Side-chain replacements in a minibinder against a Thermus histidine kinase

The target was a histidine kinase from Thermus, possibly just one domain of it. The site was a mostly helical surface near the C-terminal end of the sequence, made up of hydrophobic side chains and a few polar and charged ones.

Target sequence: MKVGELMTKDPVTIPEEATLEEAARLLLQNRYGGLPAVDEKGRLKGVLQVEELLPRPENIPFSDVEAWQLFGEWVDEDALEEVYRRYQTTRVKEVMRKEVPRVHPEDPLGRALELLLTTDIRHLPVVDGEDRVVGILTRSDFLKLILKEV

Starting minibinder, 93 residues: SNFKPPSHQEFANSDQVEEIENMMKNDPDFSDELRDEIVKEMRDAEKENGDKADAIRAQAKVLVDFAKKQKGEVKERLESYMNLLLQAYLQLQ

Predicted starting complex, target first:
């Protein structure tokens, strides 16, 4: 069984030159966990993951909602205006993961699963022979194999 | 010092239920009652499937169903065992 048979085809991508605000809007609107970032020809330049972009409270005892986490740093309420301005002025290419594993539609699914289990990448891009993004795979896609007996 | 972890191919050709049972026996987070229930469901799934690959997929589904009912480290362990079965399933494809 091949990557192309299980991948999400033609995923939403984000230009590497786009702002973080544009990326956040796409992630939230489509409930995506991550986006492949591409150049003007659709070639893979990196991956942007939602967990690292959007503020979220940590699960801390007696914590309040003013303690946000962004890019592995705590962001207090007084810093929210700076976070918003940063989102409007920072480009995807400045924060995206640039050295990401990639697979091809003809690769065995076992290779893709190994990458998802042994690396910290959660959204594995699938590219064609010209390095253009044609799909995306997650661990959740492999659950479809287990459950799609029906 | 003589540890030799099994390959995915070796695991795919073994008795997966016995291997996972042994892993659970060596894990203090699993009660004997939970382990025995899981092993029974995996053996039942195995008996209902004539093909080895289909049996492994059915066993993985049992682990998914149990993991949904668990939290914390037990849930994580069940998911890791499910991933072992999934890798074995794909090896047999």

All structures and outcomes were computed rather than measured, with each effect judged by a structure predictor's interface score.

At the start, binder helix 4 placed Arg57, Ala60 and Lys61 around target Ile146. Helix 5 used Met82, Asn83, Leu86, Gln87 and Leu90 to cover target Leu109, Leu113, Leu117, Phe142 and Ile146. Each variant was compared with its parent, the best design up to that point.

Leu90Phe, in helix 5, sharply decreased predicted affinity. The leucine had rested against target Leu109, Leu113 and Phe142, whereas the phenylalanine variant could not be placed reliably. A rigid ring may have been too bulky for that space.

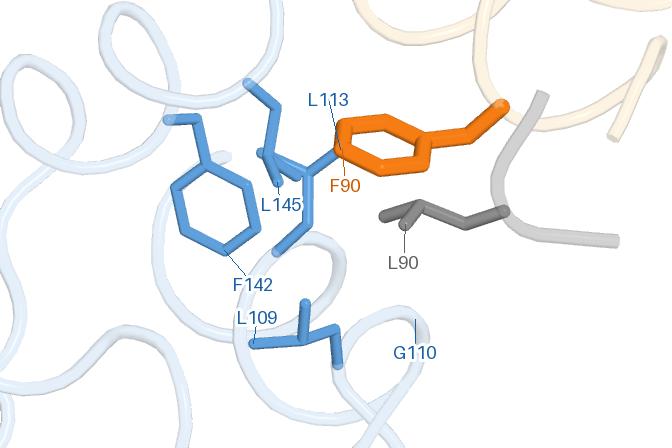
Leu90Phe near target Leu109, Leu113 and Phe142, with the old side chain gray, the new one orange and target residues blue. The close-ups each come from a single predicted structure, whose polar contacts are dashed; only those that persist from model to model count as bonds in the text.

Arg57Ala and Leu86Ile together were far inferior by the score. Binder Arg57 had lain against target Leu145 and Ile146, and Leu86 against Leu113, Phe142 and Ile146. With one shortened and the other branched nearer the backbone, no dependable complex emerged, and either replacement could have been responsible.

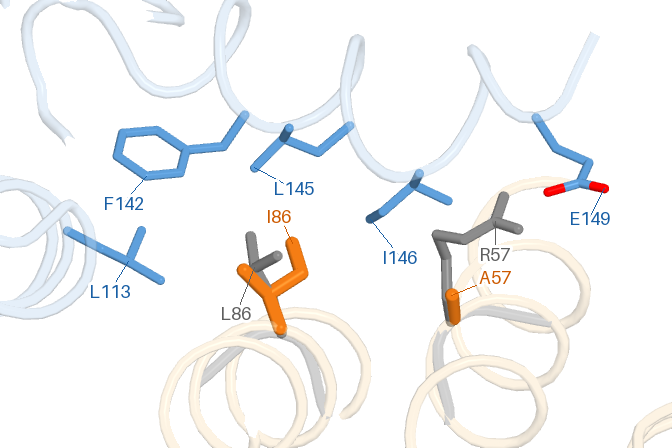
Arg57Ala and Leu86Ile overlaid on the parent's pose, near target Leu113, Phe142, Leu145 and Ile146.

Asn83Leu, in helix 5, increased predicted affinity and became the parent. Asparagine had touched only target Leu117, while leucine also reached Leu116, Arg139 and Phe142. A nonpolar side chain of similar size probably suited this patch better than an amide, which is costly to bury without hydrogen-bond partners. Elsewhere, binder Glu76 gained a salt bridge with target Arg122 and binder Val64 met target Leu143, although Leu90 lost touch with target Leu113 and Phe142.

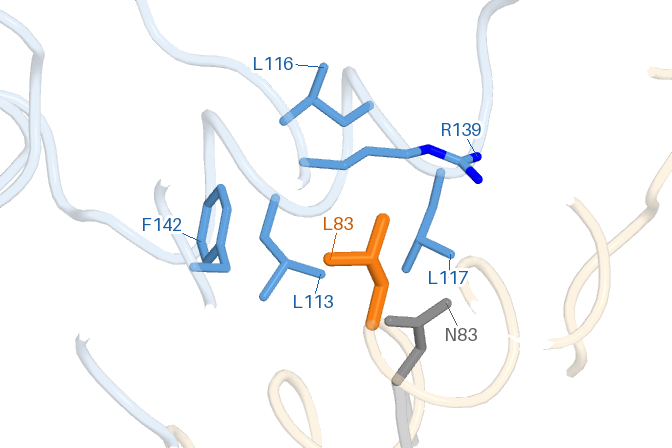
Asn83Leu among target Leu116, Leu117, Arg139 and Phe142.

His8Pro in helix 1, combined with Ala60Met in helix 4, was far superior by the score, and both were carried forward. Histidine had made no lasting contact, but proline sat against target Leu117 and Thr118. Methionine kept alanine's partner, target Ile146, perhaps covering it more fully. The binder also shifted: Arg57 hydrogen-bonded to the backbone of target Glu149 and moved away from the like-charged target Lys148, while Lys61 and Val64 reached target Val150 and Leu147, respectively. Binder Asp54 lost its salt bridge to Lys148. This variant alone could not divide the credit between the replacements.

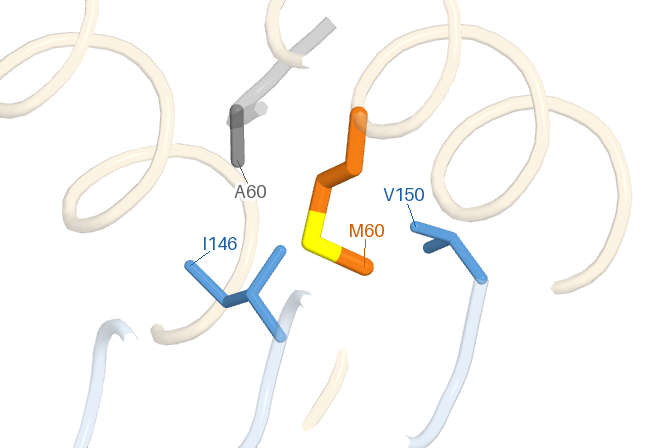
Ala60Met beside target Ile146 and Val150.

With Glu79Asp, in helix 5, predicted affinity decreased greatly. Glutamate had leaned on target Leu143, and aspartate left the binder's placement uncertain. Since the charge was unchanged, the shorter reach or aspartate's weaker helix preference may have mattered.

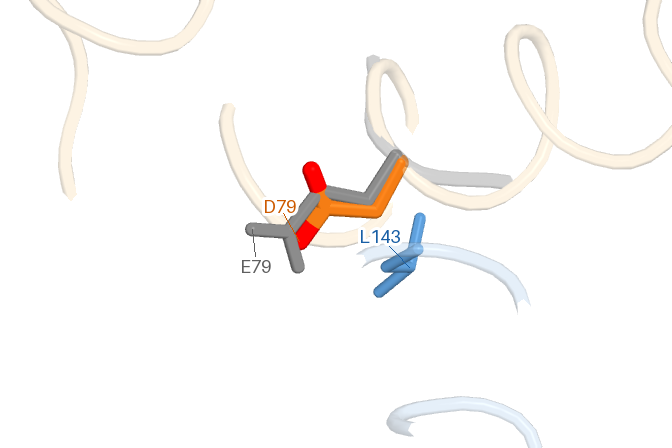
Glu79Asp beside target Leu143.

Leu86His was far inferior to the parent by the score. Leucine had nestled among target Leu113, Phe142 and Ile146, and histidine gave no convincing binding arrangement. Its polar ring was probably a poor match for such oily neighbours.

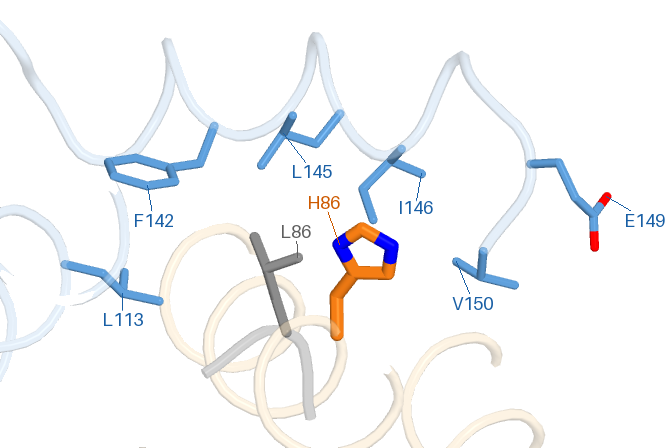
Leu86His near target Leu113, Phe142 and Ile146.

Pro8Met decreased predicted affinity. Methionine still touched target Leu117 but no longer Thr118, suggesting that the compact proline ring fitted this spot better than a long, flexible chain. Because Met60 stayed in place, position 8 appeared to matter in its own right.

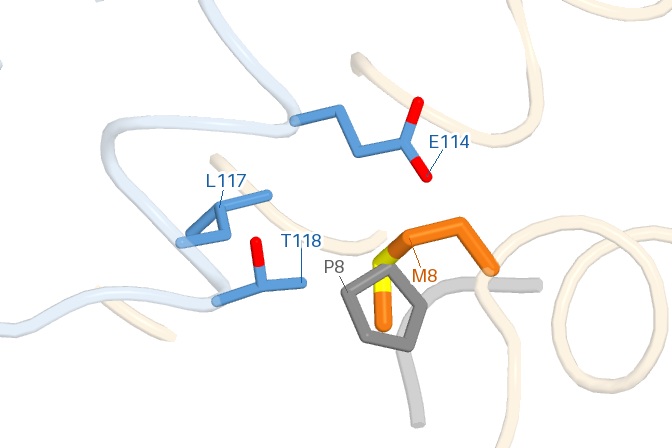
Pro8Met beside target Glu114, Leu117 and Thr118.

Leu86Ser brought a large decrease in predicted affinity. Where leucine had packed against target Leu113, Phe142 and Ile146, serine only grazed Leu113, Phe142 and Leu145. The binder moved, losing its Pro8 contacts and the Arg57 hydrogen bond, and Arg57 returned close to target Lys148. A small polar residue likely left the hydrophobic patch underfilled.

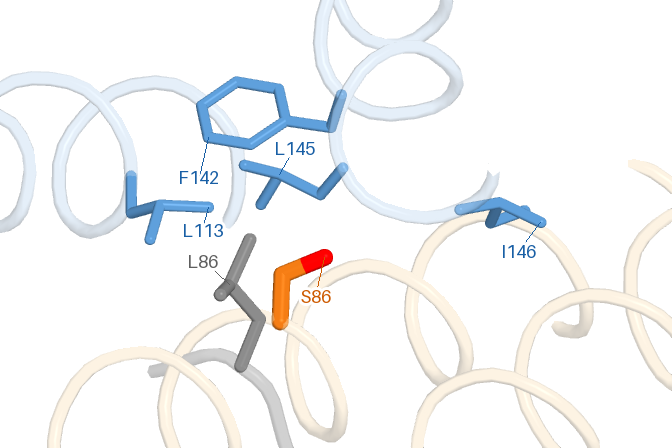
Leu86Ser near target Leu113, Phe142, Leu145 and Ile146.

By the score, Glu79Phe was far inferior. Glutamate's contact with target Leu143 gave way to a complex too uncertain to interpret. Having a leucine neighbour was apparently not enough to make this position suit an aromatic ring.

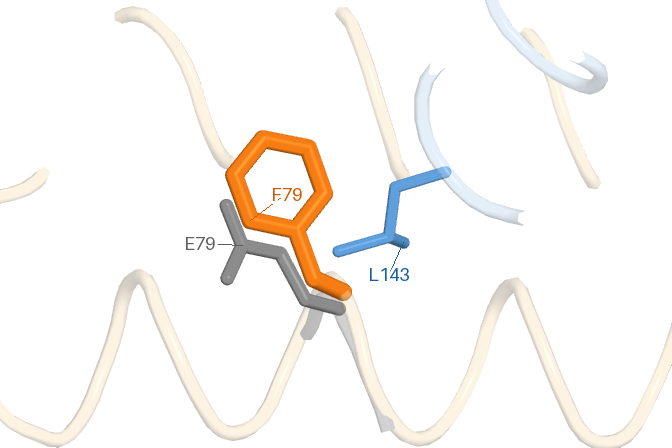
Glu79Phe overlaid on the parent's pose, beside target Leu143.

Predicted affinity decreased steeply with Met60Val. Methionine had lain against target Ile146, and the valine variant found no reliable position. Valine is shorter and branches at the beta carbon, so it may have lacked reach or sat less comfortably in helix 4.

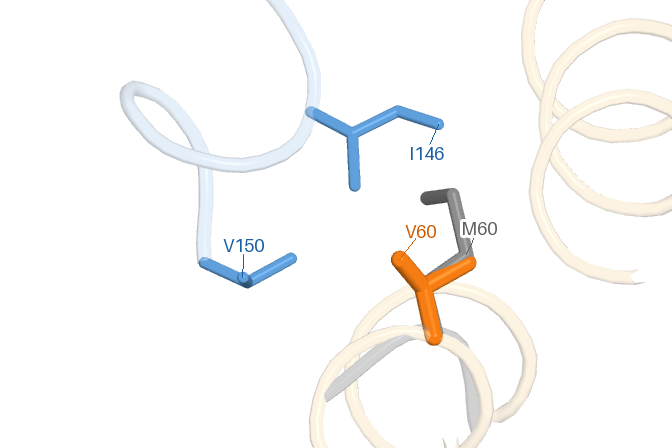
Met60Val overlaid on the parent's pose, near target Ile146 and Val150.

Glu79Val greatly decreased predicted affinity. Valine kept the contact with target Leu143 and added Arg139, but the binder lost the Arg57 hydrogen bond, the Val64 contact with target Val150 and the Leu83 contact with target Leu143. Those wider losses may have outweighed the local gain.

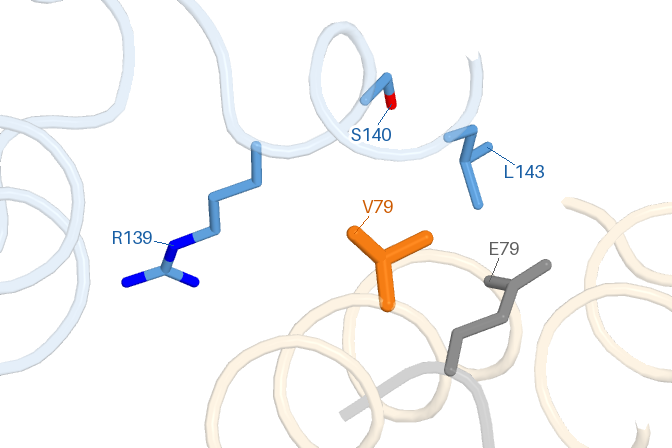
Glu79Val beside target Arg139, Ser140 and Leu143.

Lys61Ile, in helix 4, proved far inferior by the score. Both side chains touched target Val150. Binder Val64 lost its own contact with that residue, while binder Ser80 gained a hydrogen bond to target Arg139. These small changes did not readily explain so large a drop.

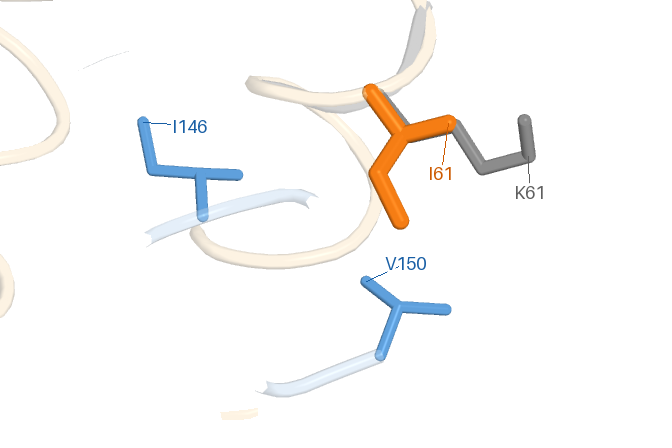
Lys61Ile near target Ile146 and Val150, with the parent overlaid on the variant's pose.

Pairing Pro8Tyr with Glu79Leu sharply decreased predicted affinity. Proline had met target Leu117 and Thr118, and glutamate Leu143, but the new side chains could not be assigned trustworthy contacts. Both positions had been sensitive to other replacements, so neither could be singled out.

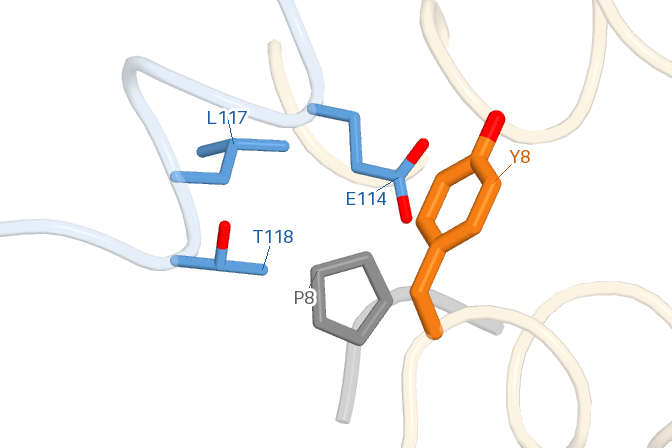
Pro8Tyr overlaid on the parent's pose, near target Glu114, Leu117 and Thr118.

The variant carrying Val64Met and Leu83Trp was far inferior by the score. Position 64 exchanged target Leu147 and Val150 for Ile146. Tryptophan kept target Leu117 and Arg139 and added Leu113, but gave up Phe142 and Leu143. The binder's Pro8 contacts and Arg57 hydrogen bond also disappeared. Extra bulk at either position may have disturbed the fit.

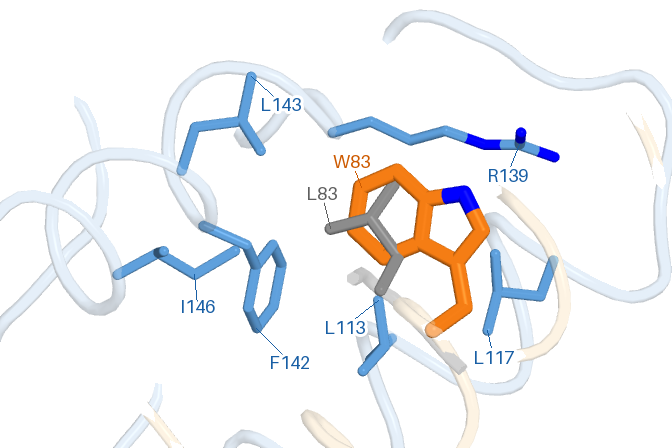
Leu83Trp among target Leu113, Leu117, Arg139, Phe142 and Leu143.

Leu83Phe on its own caused a large decrease in predicted affinity. Leucine had fitted between target Leu117, Arg139, Phe142 and Leu143, whereas phenylalanine yielded no credible complex. Hydrophobicity alone seemed insufficient, and the ring was plausibly too broad.

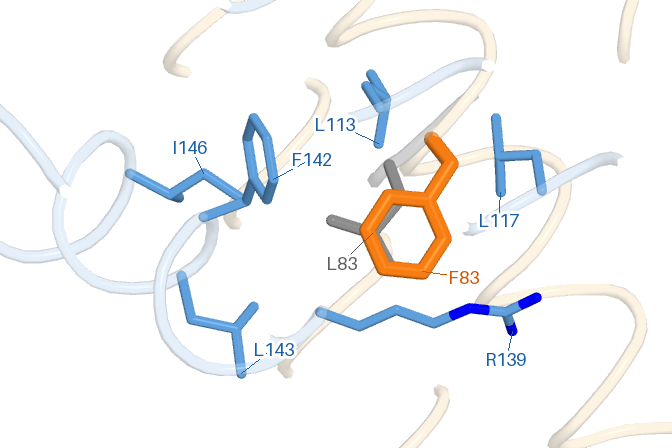
Leu83Phe among target Leu117, Arg139, Phe142 and Leu143.

Leu86Tyr with Leu90Gln came out far inferior by the score. In the parent, Leu86 had covered target Leu113, Phe142 and Ile146, and Leu90 had touched Leu109. The variant's binding mode was unresolved. Both replacements brought polar groups to hydrophobic contacts, and tyrosine added bulk, but their effects were inseparable.

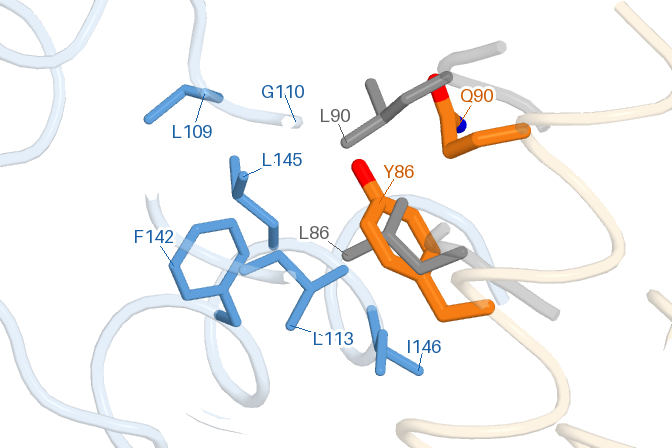
Leu86Tyr and Leu90Gln near target Leu109, Leu113, Phe142 and Ile146.

Leu83Ile decreased predicted affinity by a wide margin. Leucine's packing with target Leu117, Arg139, Phe142 and Leu143 was replaced by an unreliable placement. As the two residues are isomers, this pointed to shape, with branching next to the backbone probably fitting poorly.

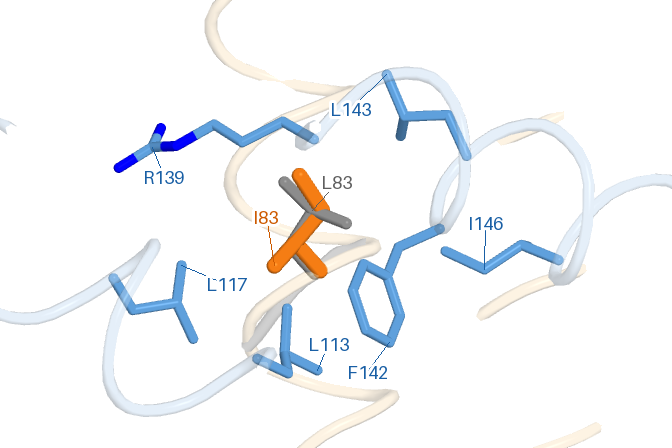
Leu83Ile overlaid on the parent's pose, among target Leu117, Arg139, Phe142 and Leu143.

Gln87Tyr, in helix 5, was superior by the score and was kept. Glutamine had touched target Leu113 and Leu117. Tyrosine lay against Leu113 and Glu114, and binder Gln9 gained a hydrogen bond to that glutamate. A ring with a polar tip may have suited this boundary between hydrophobic and charged surface.

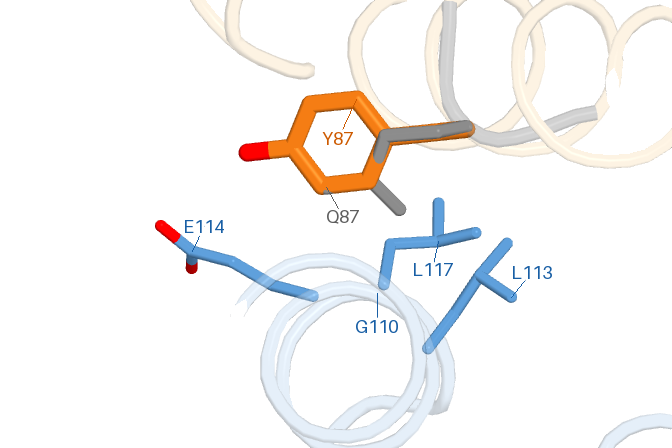
Gln87Tyr beside target Leu113, Glu114 and Leu117.

The best design overall carried His8Pro, Ala60Met, Asn83Leu and Gln87Tyr. It was far superior to the start by the score, and its interface was predicted with confidence.

Final sequence: SNFKPPSPQEFANSDQVEEIENMMKNDPDFSDELRDEIVKEMRDAEKENGDKADAIRAQMKVLVDFAKKQKGEVKERLESYMLLLLYAYLQLQ

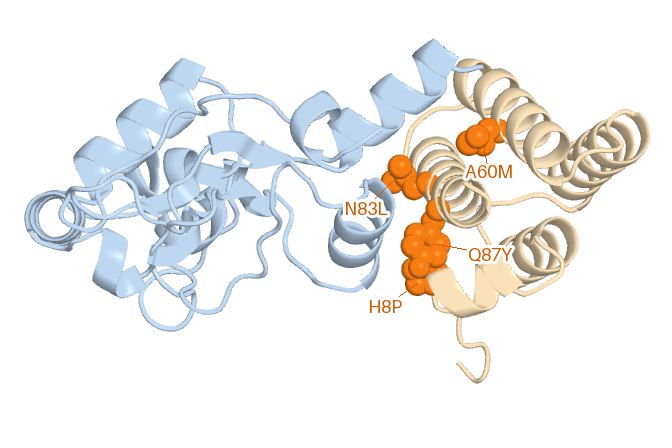
The whole final complex, with the target pale blue, the binder pale orange and side chains that differ from the start as orange spheres.

Against this target, the predictions favored leucines at binder positions 83, 86 and 90, covering the hydrophobic surface formed by target Leu109, Leu113, Leu117, Phe142 and Ile146. Around them, they favored Met60, Lys61 and Val64 against target Ile146, Leu147 and Val150, although Val64 was never tested alone. They also preferred a compact proline at 8 by target Leu117 and Thr118, glutamate at 79 by Leu143, and tyrosine at 87 by Leu113 and Glu114.

The choices to avoid, by the same predictions, were polar residues at 83 and 86, phenylalanine at 79, 83 and 90, and beta-branched residues at 60, 61, 79 and 83. Even Glu79Asp and Leu83Ile greatly decreased predicted affinity, so length and branching appeared to count alongside charge and hydrophobicity.